The target is an RCK C-terminal domain-containing protein from a Poribacteria bacterium: MEAEAVWELMGGAERIVVAKGKRVETFVPTEDTQESILKVVLGRSGSLRAPTVRTGDVFLVGYNAALYETEAPFV

The starting binder is a nanobody: DVQLVESGGGLVQPGGSLRLSCAASGFTFSIDKMGWFRQAPGKEREFIGSIDVRDGSTFYAVSEKGRFTISRDNSKNTLYLQMNSLRPEDTAVYYCAAKIRSRGVLVIYWGQGTLVTVSS

This is the structural model for those sequences.
Amino acid sequence: MEAEAVWELMGGAERIVVAKGKRVETFVPTEDTQESILKVVLGRSGSLRAPTVRTGDVFLVGYNAALYETEAPFV
Amino acid sequence: DVQLVESGGGLVQPGGSLRLSCAASGFTFSIDKMGWFRQAPGKEREFIGSIDVRDGSTFYAVSEKGRFTISRDNSKNTLYLQMNSLRPEDTAVYYCAAKIRSRGVLVIYWGQGTLVTVSS
Repeated sequence: MEAEAVWELMGGAERIVVAKGKRVETFVPTEDTQESILKVVLGRSGSLRAPTVRTGDVFLVGYNAALYETEAPFV
Repeated sequence: DVQLVESGGGLVQPGGSLRLSCAASGFTFSIDKMGWFRQAPGKEREFIGSIDVRDGSTFYAVSEKGRFTISRDNSKNTLYLQMNSLRPEDTAVYYCAAKIRSRGVLVIYWGQGTLVTVSS
């Protein structure tokens, strides 16, 4: 899934939460944040990073144990 | 798209039993797992347990001590939570959830919840 399709999928979300190692960063998708969000949610191949989970109006991109603490057994 | 509607919540006395239902509709053949969660006032949402839709195997949270049983009926569209020996600390909004894998993304659908109150 490439940049254009990723933005179609995520651009209307309430929040996008991105794991990068031990850090977690939260974005609100807007036209002003689009470029920044795509830089962090796409991997080296230009495809959406795995795992990606949608729950309600929130996207969780990348794996971080703290991020999945309550849903980990279900995910 | 999947819609989930919980029912069966209400007021029950300590020591009582209650069976919650979750009716799934829409694009249900894509569902991978279904599960129950709850959220008590002022607390984080808590996983109770799940059932694998394909083989019927169940998994319960480590903190669960055998008072609750998850099942699905033959129609495969309704999930149940049987709760026995209820205590005041079981008071919470109970949520049904369904997991679908769609083109590399895991999608979790949530019901609106049903309130269970355990009080004298």

The site comprises the target's T52–T55 strand and a helical stretch carrying P73 and F74. The binder's CDR3 loop pairs with the strand, backbone to backbone, while framework and CDR side chains surround F74. Numbering runs sequentially along each chain, not by an antibody scheme. All structures and binding changes here come from computation, not experiment.

## Mutant 1

What is the impact of D32N/V107T on binding strength? It is predicted to decrease, so the starting design remains the running best. D32 in CDR1 has no steady target contact, while V107 in CDR3 rests against target R54. A more polar threonine might disturb that packing, but the mutant cannot be placed reliably and neither mutation is tested alone.

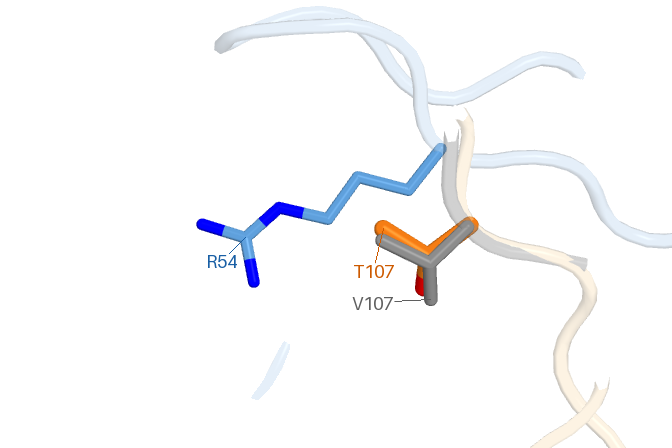
V107T beside target R54, with the old side chain gray, the new one orange and target residues blue. In every panel, a dashed line is a polar contact in that particular model; some don't hold up in repeat predictions, and the text doesn't count them.

## Mutant 2

Is F29S worth pursuing? No, it is predicted to bind worse and is dropped. F29 in CDR1 makes no lasting contact with the target, and the mutant's pose is uncertain, so contacts do not explain the loss.

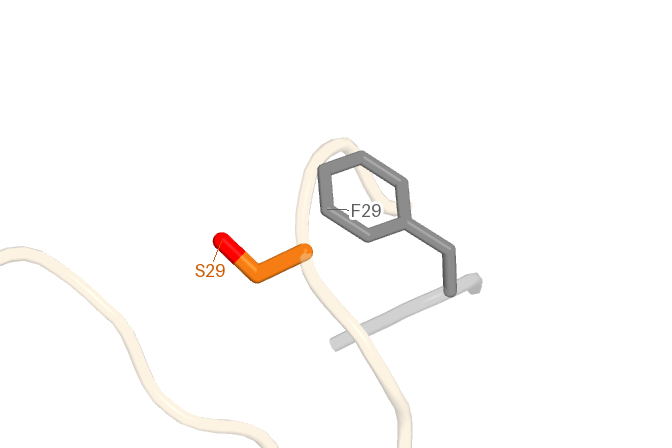
F29S laid onto the earlier design's pose, with no target residue near enough to draw.

## Mutant 3

Is binding preserved in K99R/R101F? Yes, predicted binding is essentially preserved, and the running best stands. In CDR3, K99 lies against target F74 and hydrogen-bonds to its backbone, while R101 has no regular partner on the target. Arginine, also long and positive, could plausibly do lysine's job, though there is no dependable pose to confirm it.

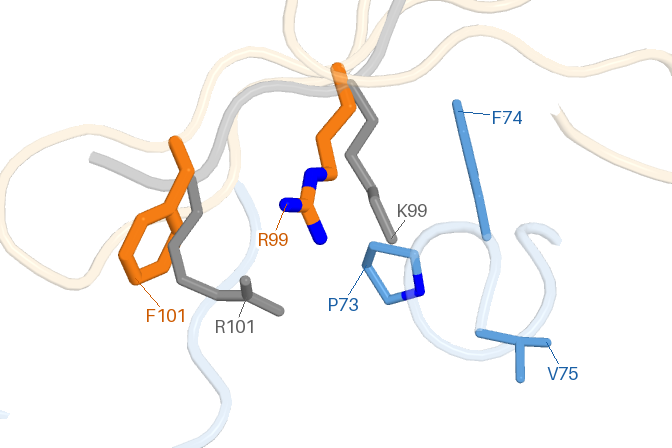
K99R/R101F with target P73, F74 and V75.

## Mutant 4

How does K33L affect binding strength? Predicted strength falls, and the mutant is set aside. K33 in CDR1 packs against target F74. Leucine seems a reasonable neighbor for an aromatic ring, but the mutant has no reliable placement, leaving the cause open.

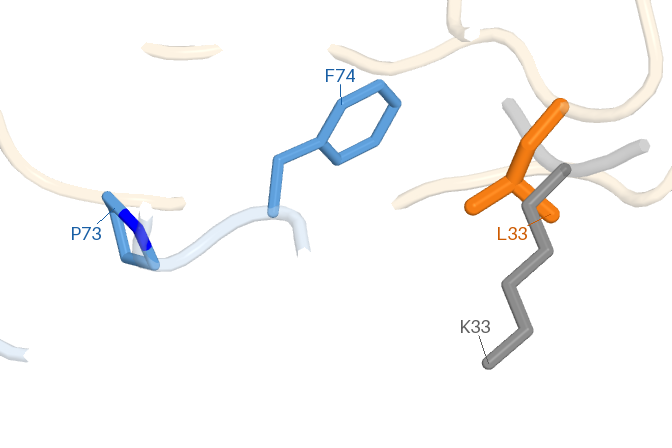
K33L with target P73 and F74.

## Mutant 5

Is L106I worth pursuing? Yes, it is predicted to bind better and becomes the running best. Either residue at this CDR3 position forms backbone hydrogen bonds with target T52 and R54 and lies against V53. Elsewhere, binder K99 loses its hydrogen bond to target F74. The contacts show no gain, but isoleucine's β-branched side chain favors extended backbones and may steady the strand pairing.

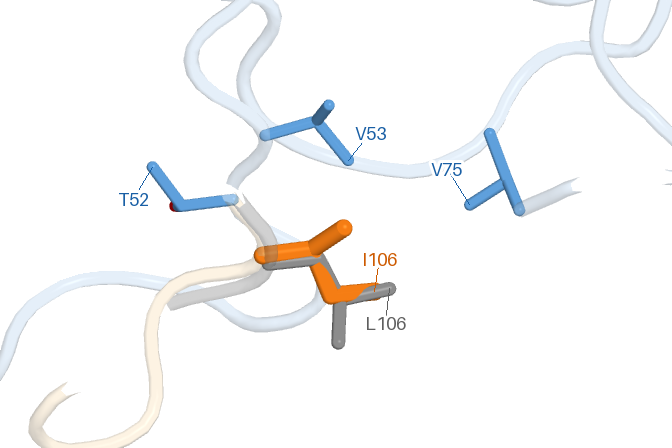
L106I with target T52, V53 and V75.

## Mutant 6

Does binding survive F59L/I108E? No, it is predicted to drop sharply, and neither mutation is kept. Binder F59 in CDR2 touches target P73. I108 in CDR3 nestles against target V53, T55 and F74 while its backbone pairs with R54. No trustworthy pose emerges for the mutant. Burying a charge among these largely nonpolar neighbors is a likely cost, though losing the ring at 59 may contribute.

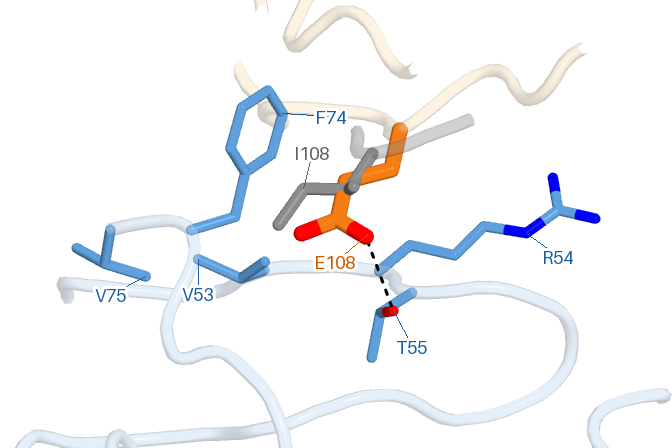
I108E with target V53, R54, T55, F74 and V75.

## Mutant 7

What does M34L/V105L do to binding strength? It is about the same in the prediction, so the running best stays. Position 34 in CDR1 only grazes target F74 with either side chain. In CDR3, L105 keeps valine's contact with target T52 and also reaches L9, while binder K99 gains a hydrogen bond to the backbone of target V75. Added contacts need not improve a design.

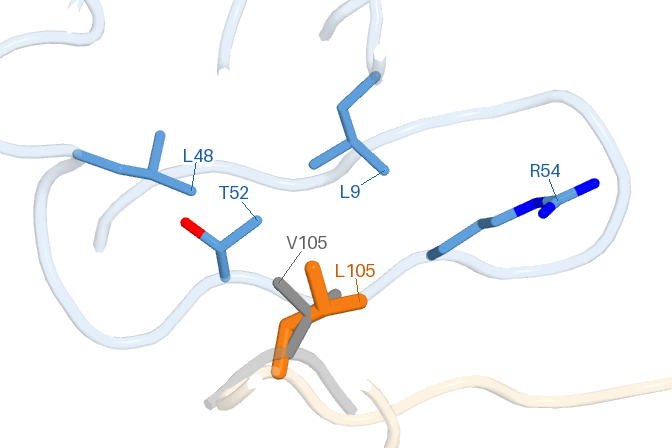
V105L with target L9, L48, T52 and R54.

## Mutant 8

Is K33L/K99R worth taking further? Yes, modelled binding improves, making this the running best. Both new side chains still lie against target F74, and R99 restores the hydrogen bond to its backbone. Binder F37 and R45 gain contact with target T70, and binder I106 with target V75, while binder F47 and S50 leave F74.

K33L alone was unfavorable, and K99R alongside R101F was neutral. Leucine and arginine may therefore fit around the ring best as a pair, although the background now also includes I106.

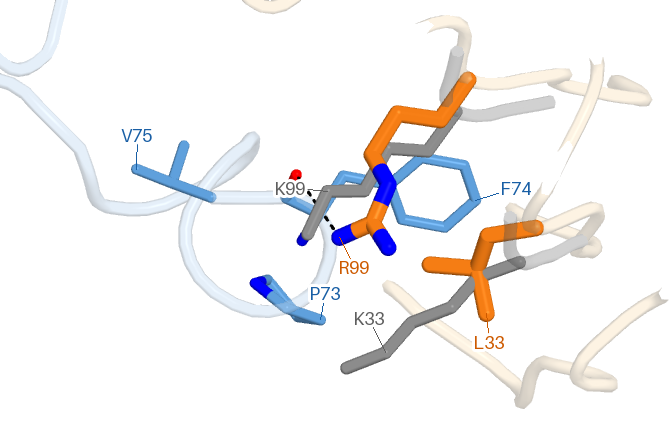
K33L/K99R with target P73, F74 and V75.

## Mutant 9

Is binding preserved in L33Y/G35M/I108Q? No, a large loss is predicted, and the mutant is discarded. Beforehand, binder L33 rests on target F74, G35 in CDR1 brushes it, and I108 contacts target V53, T55, E71 and F74. The mutant's pose is unresolved. Bulk at 33 and 35 could crowd F74, and glutamine at 108 could weaken nonpolar packing, but these effects cannot be separated.

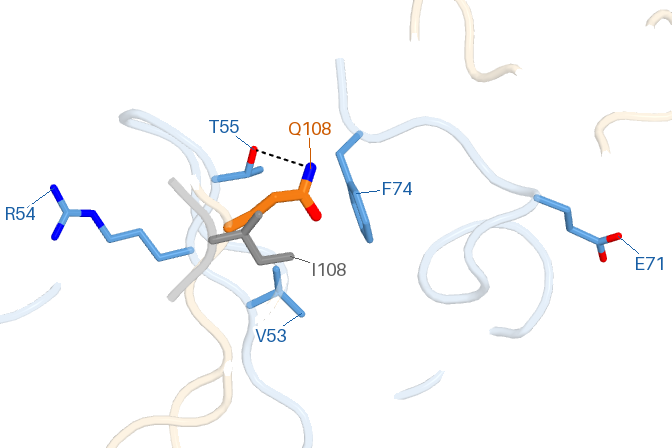
I108Q with target V53, R54, T55, E71 and F74.

## Mutant 10

What is the impact of R99K/R103K? Computed binding strength falls steeply, so both arginines stay. K99 retains the packing and hydrogen bond with target F74, and position 103 in CDR3 only skims target M1 either way. Binder S50 regains target F74, while binder F37 loses target T70. These small shifts hardly explain the loss, but the mutant recreates the L33 and K99 combination of mutant 4, suggesting again that L33 needs R99.

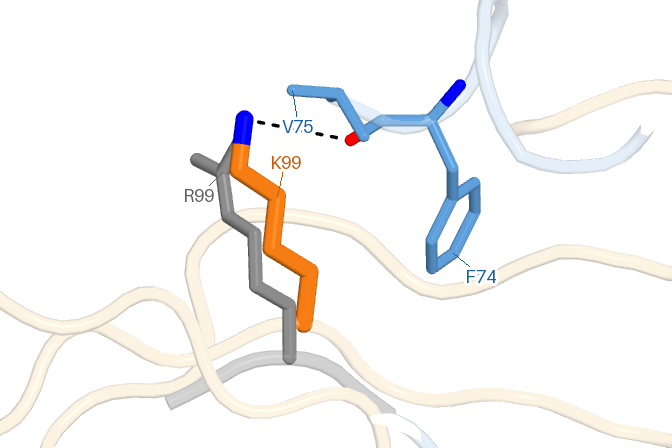
R99K with target F74 and V75.

## Mutant 11

Is I106L/V107D worth pursuing? Not for binding, which is predicted to be about unchanged, so the running best holds. L106 keeps isoleucine's contacts, and D107 still leans on target R54 while adding a salt bridge to it. Since I106L reverses an earlier gain, the salt bridge may be offsetting that cost, but V107D is not tested alone.

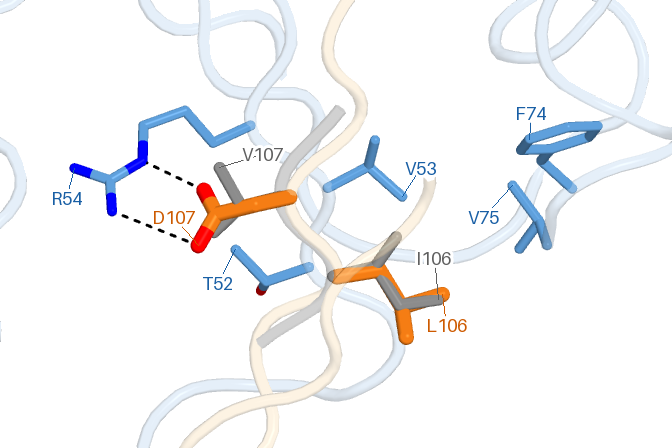
I106L/V107D with target T52, V53, R54, F74 and V75.

## Mutant 12

Does binding hold up in A97R/G104R? No, it is predicted to be much weaker, and both mutations are dropped. In CDR3, A97 sits against target F74 and G104 lightly touches target T52. The mutant cannot be positioned with confidence. Long, charged arginines may simply not fit where these very small residues sit.

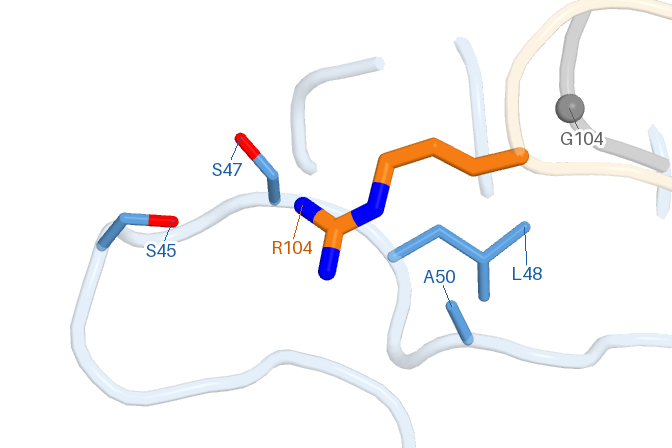
G104R with target S45, S47, L48 and A50.

## Mutant 13

How does F29S/G104A affect binding strength? Predicted strength increases, giving a new running best. Position 29 still has no steady target contact. A104 turns glycine's glancing touch on target T52 into a backbone hydrogen bond, while binder R99 loses its hydrogen bond to target F74. Alanine is less flexible than glycine and may help extend the strand pairing. F29S alone was unfavorable in the starting design, which points toward G104A without isolating it.

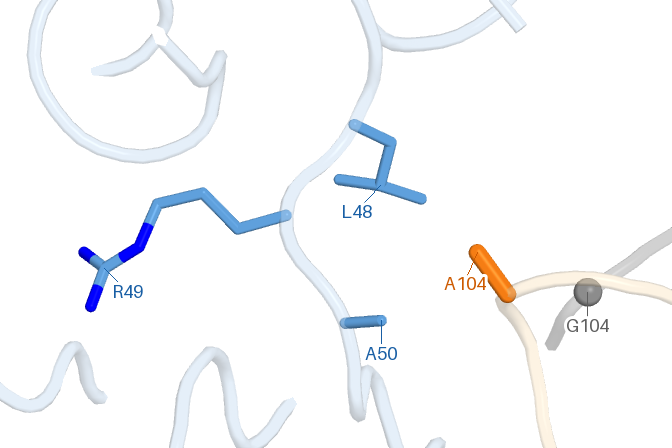
G104A with target L48, R49 and A50.

## Mutant 14

Is T28V/I100N/R103P worth taking further? Yes, it is expected to bind better and becomes the running best. Position 28 in CDR1 and positions 100 and 103 in CDR3 lack steady target contacts both before and after. Elsewhere, binder D1 gains a salt bridge with target R54. The benefit may be indirect, perhaps through loop shape, and cannot be assigned to any one mutation.

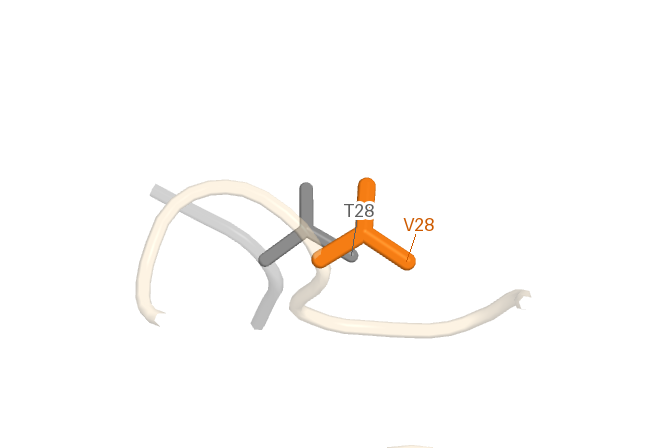
T28V, with no target residue close enough to show.

## Mutant 15

Is binding preserved in I106N? No, predicted binding is greatly reduced, so I106 stays. Isoleucine packs against target V53 and V75 while its backbone pairs with T52 and R54. The mutant yields no reliable pose. Both leucine and isoleucine are accommodated here, so polar asparagine probably fails to supply the hydrophobic packing that supports the pairing.

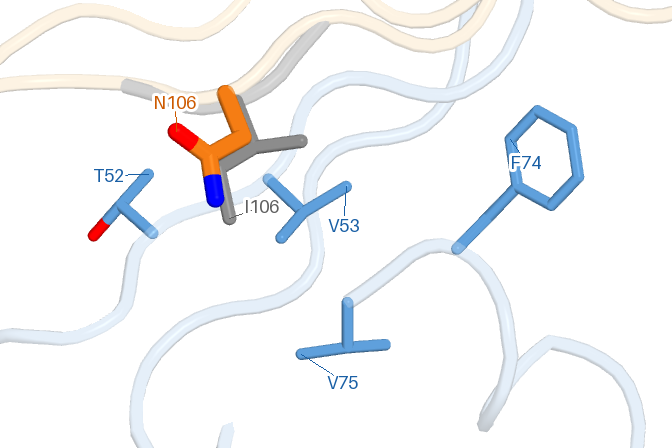
I106N with target T52, V53, F74 and V75.

## Mutant 16

What is the impact of V105Y/Y109W? Modelled binding strength decreases, and the mutant is not kept. Where V105 contacts target T52, Y105 also reaches the target's L9, R54 and F59. Binder A104 recovers a backbone hydrogen bond with T52 that is absent in the running best. At 109 in CDR3, tryptophan loses tyrosine's faint contact with target R54. The contacts do not account for the decline, though the larger rings might strain the loop.

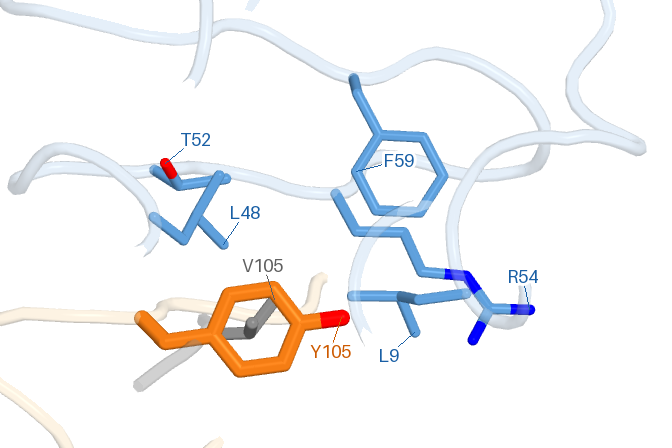
V105Y with target L9, L48, T52, R54 and F59.

## What the target wants

The best design overall carries T28V/F29S/K33L/K99R/I100N/R103P/G104A/L106I: DVQLVESGGGLVQPGGSLRLSCAASGFVSSIDLMGWFRQAPGKEREFIGSIDVRDGSTFYAVSEKGRFTISRDNSKNTLYLQMNSLRPEDTAVYYCAARNRSPAVIVIYWGQGTLVTVSS

It is predicted to bind far better than the starting design, with moderate confidence in the modelled interface.

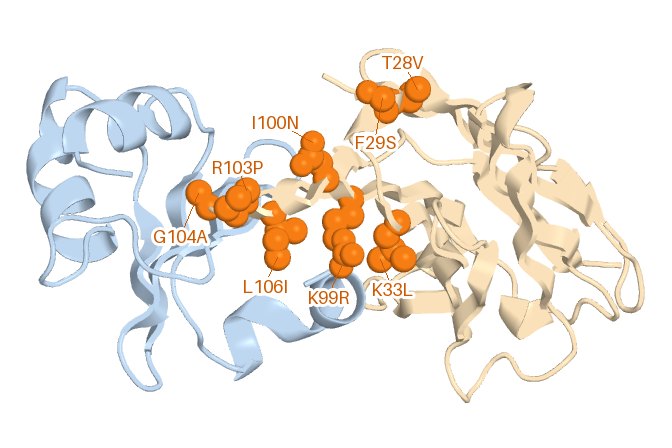
The final complex, with the target pale blue, the binder pale orange and side chains that differ from the start as orange spheres.

The predictions favor a CDR3 that pairs with the target's T52–T55 strand through binder positions 106 and 108. Both suit hydrophobic side chains, and at 106 isoleucine does better than leucine and far better than asparagine. Binder V105 and V107 lie against target T52 and R54, while binder W110 hydrogen-bonds to target T55 and binder D1 offers R54 an opposite charge.

They also favor a snug, mostly nonpolar pocket for target F74, built from binder L33, F37, F47, A97, R99 and I108. Leucine at 33 appears useful only alongside arginine at 99, and small residues appear to suit 97 and 104.

The predictions argue against polar or charged side chains at 106 and 108, and against added bulk at 33, 35, 97 and 104, although only the case at 106 rests on a single mutation. Larger residues at 105 reach more of the target, but neither mutant carrying one improves predicted binding.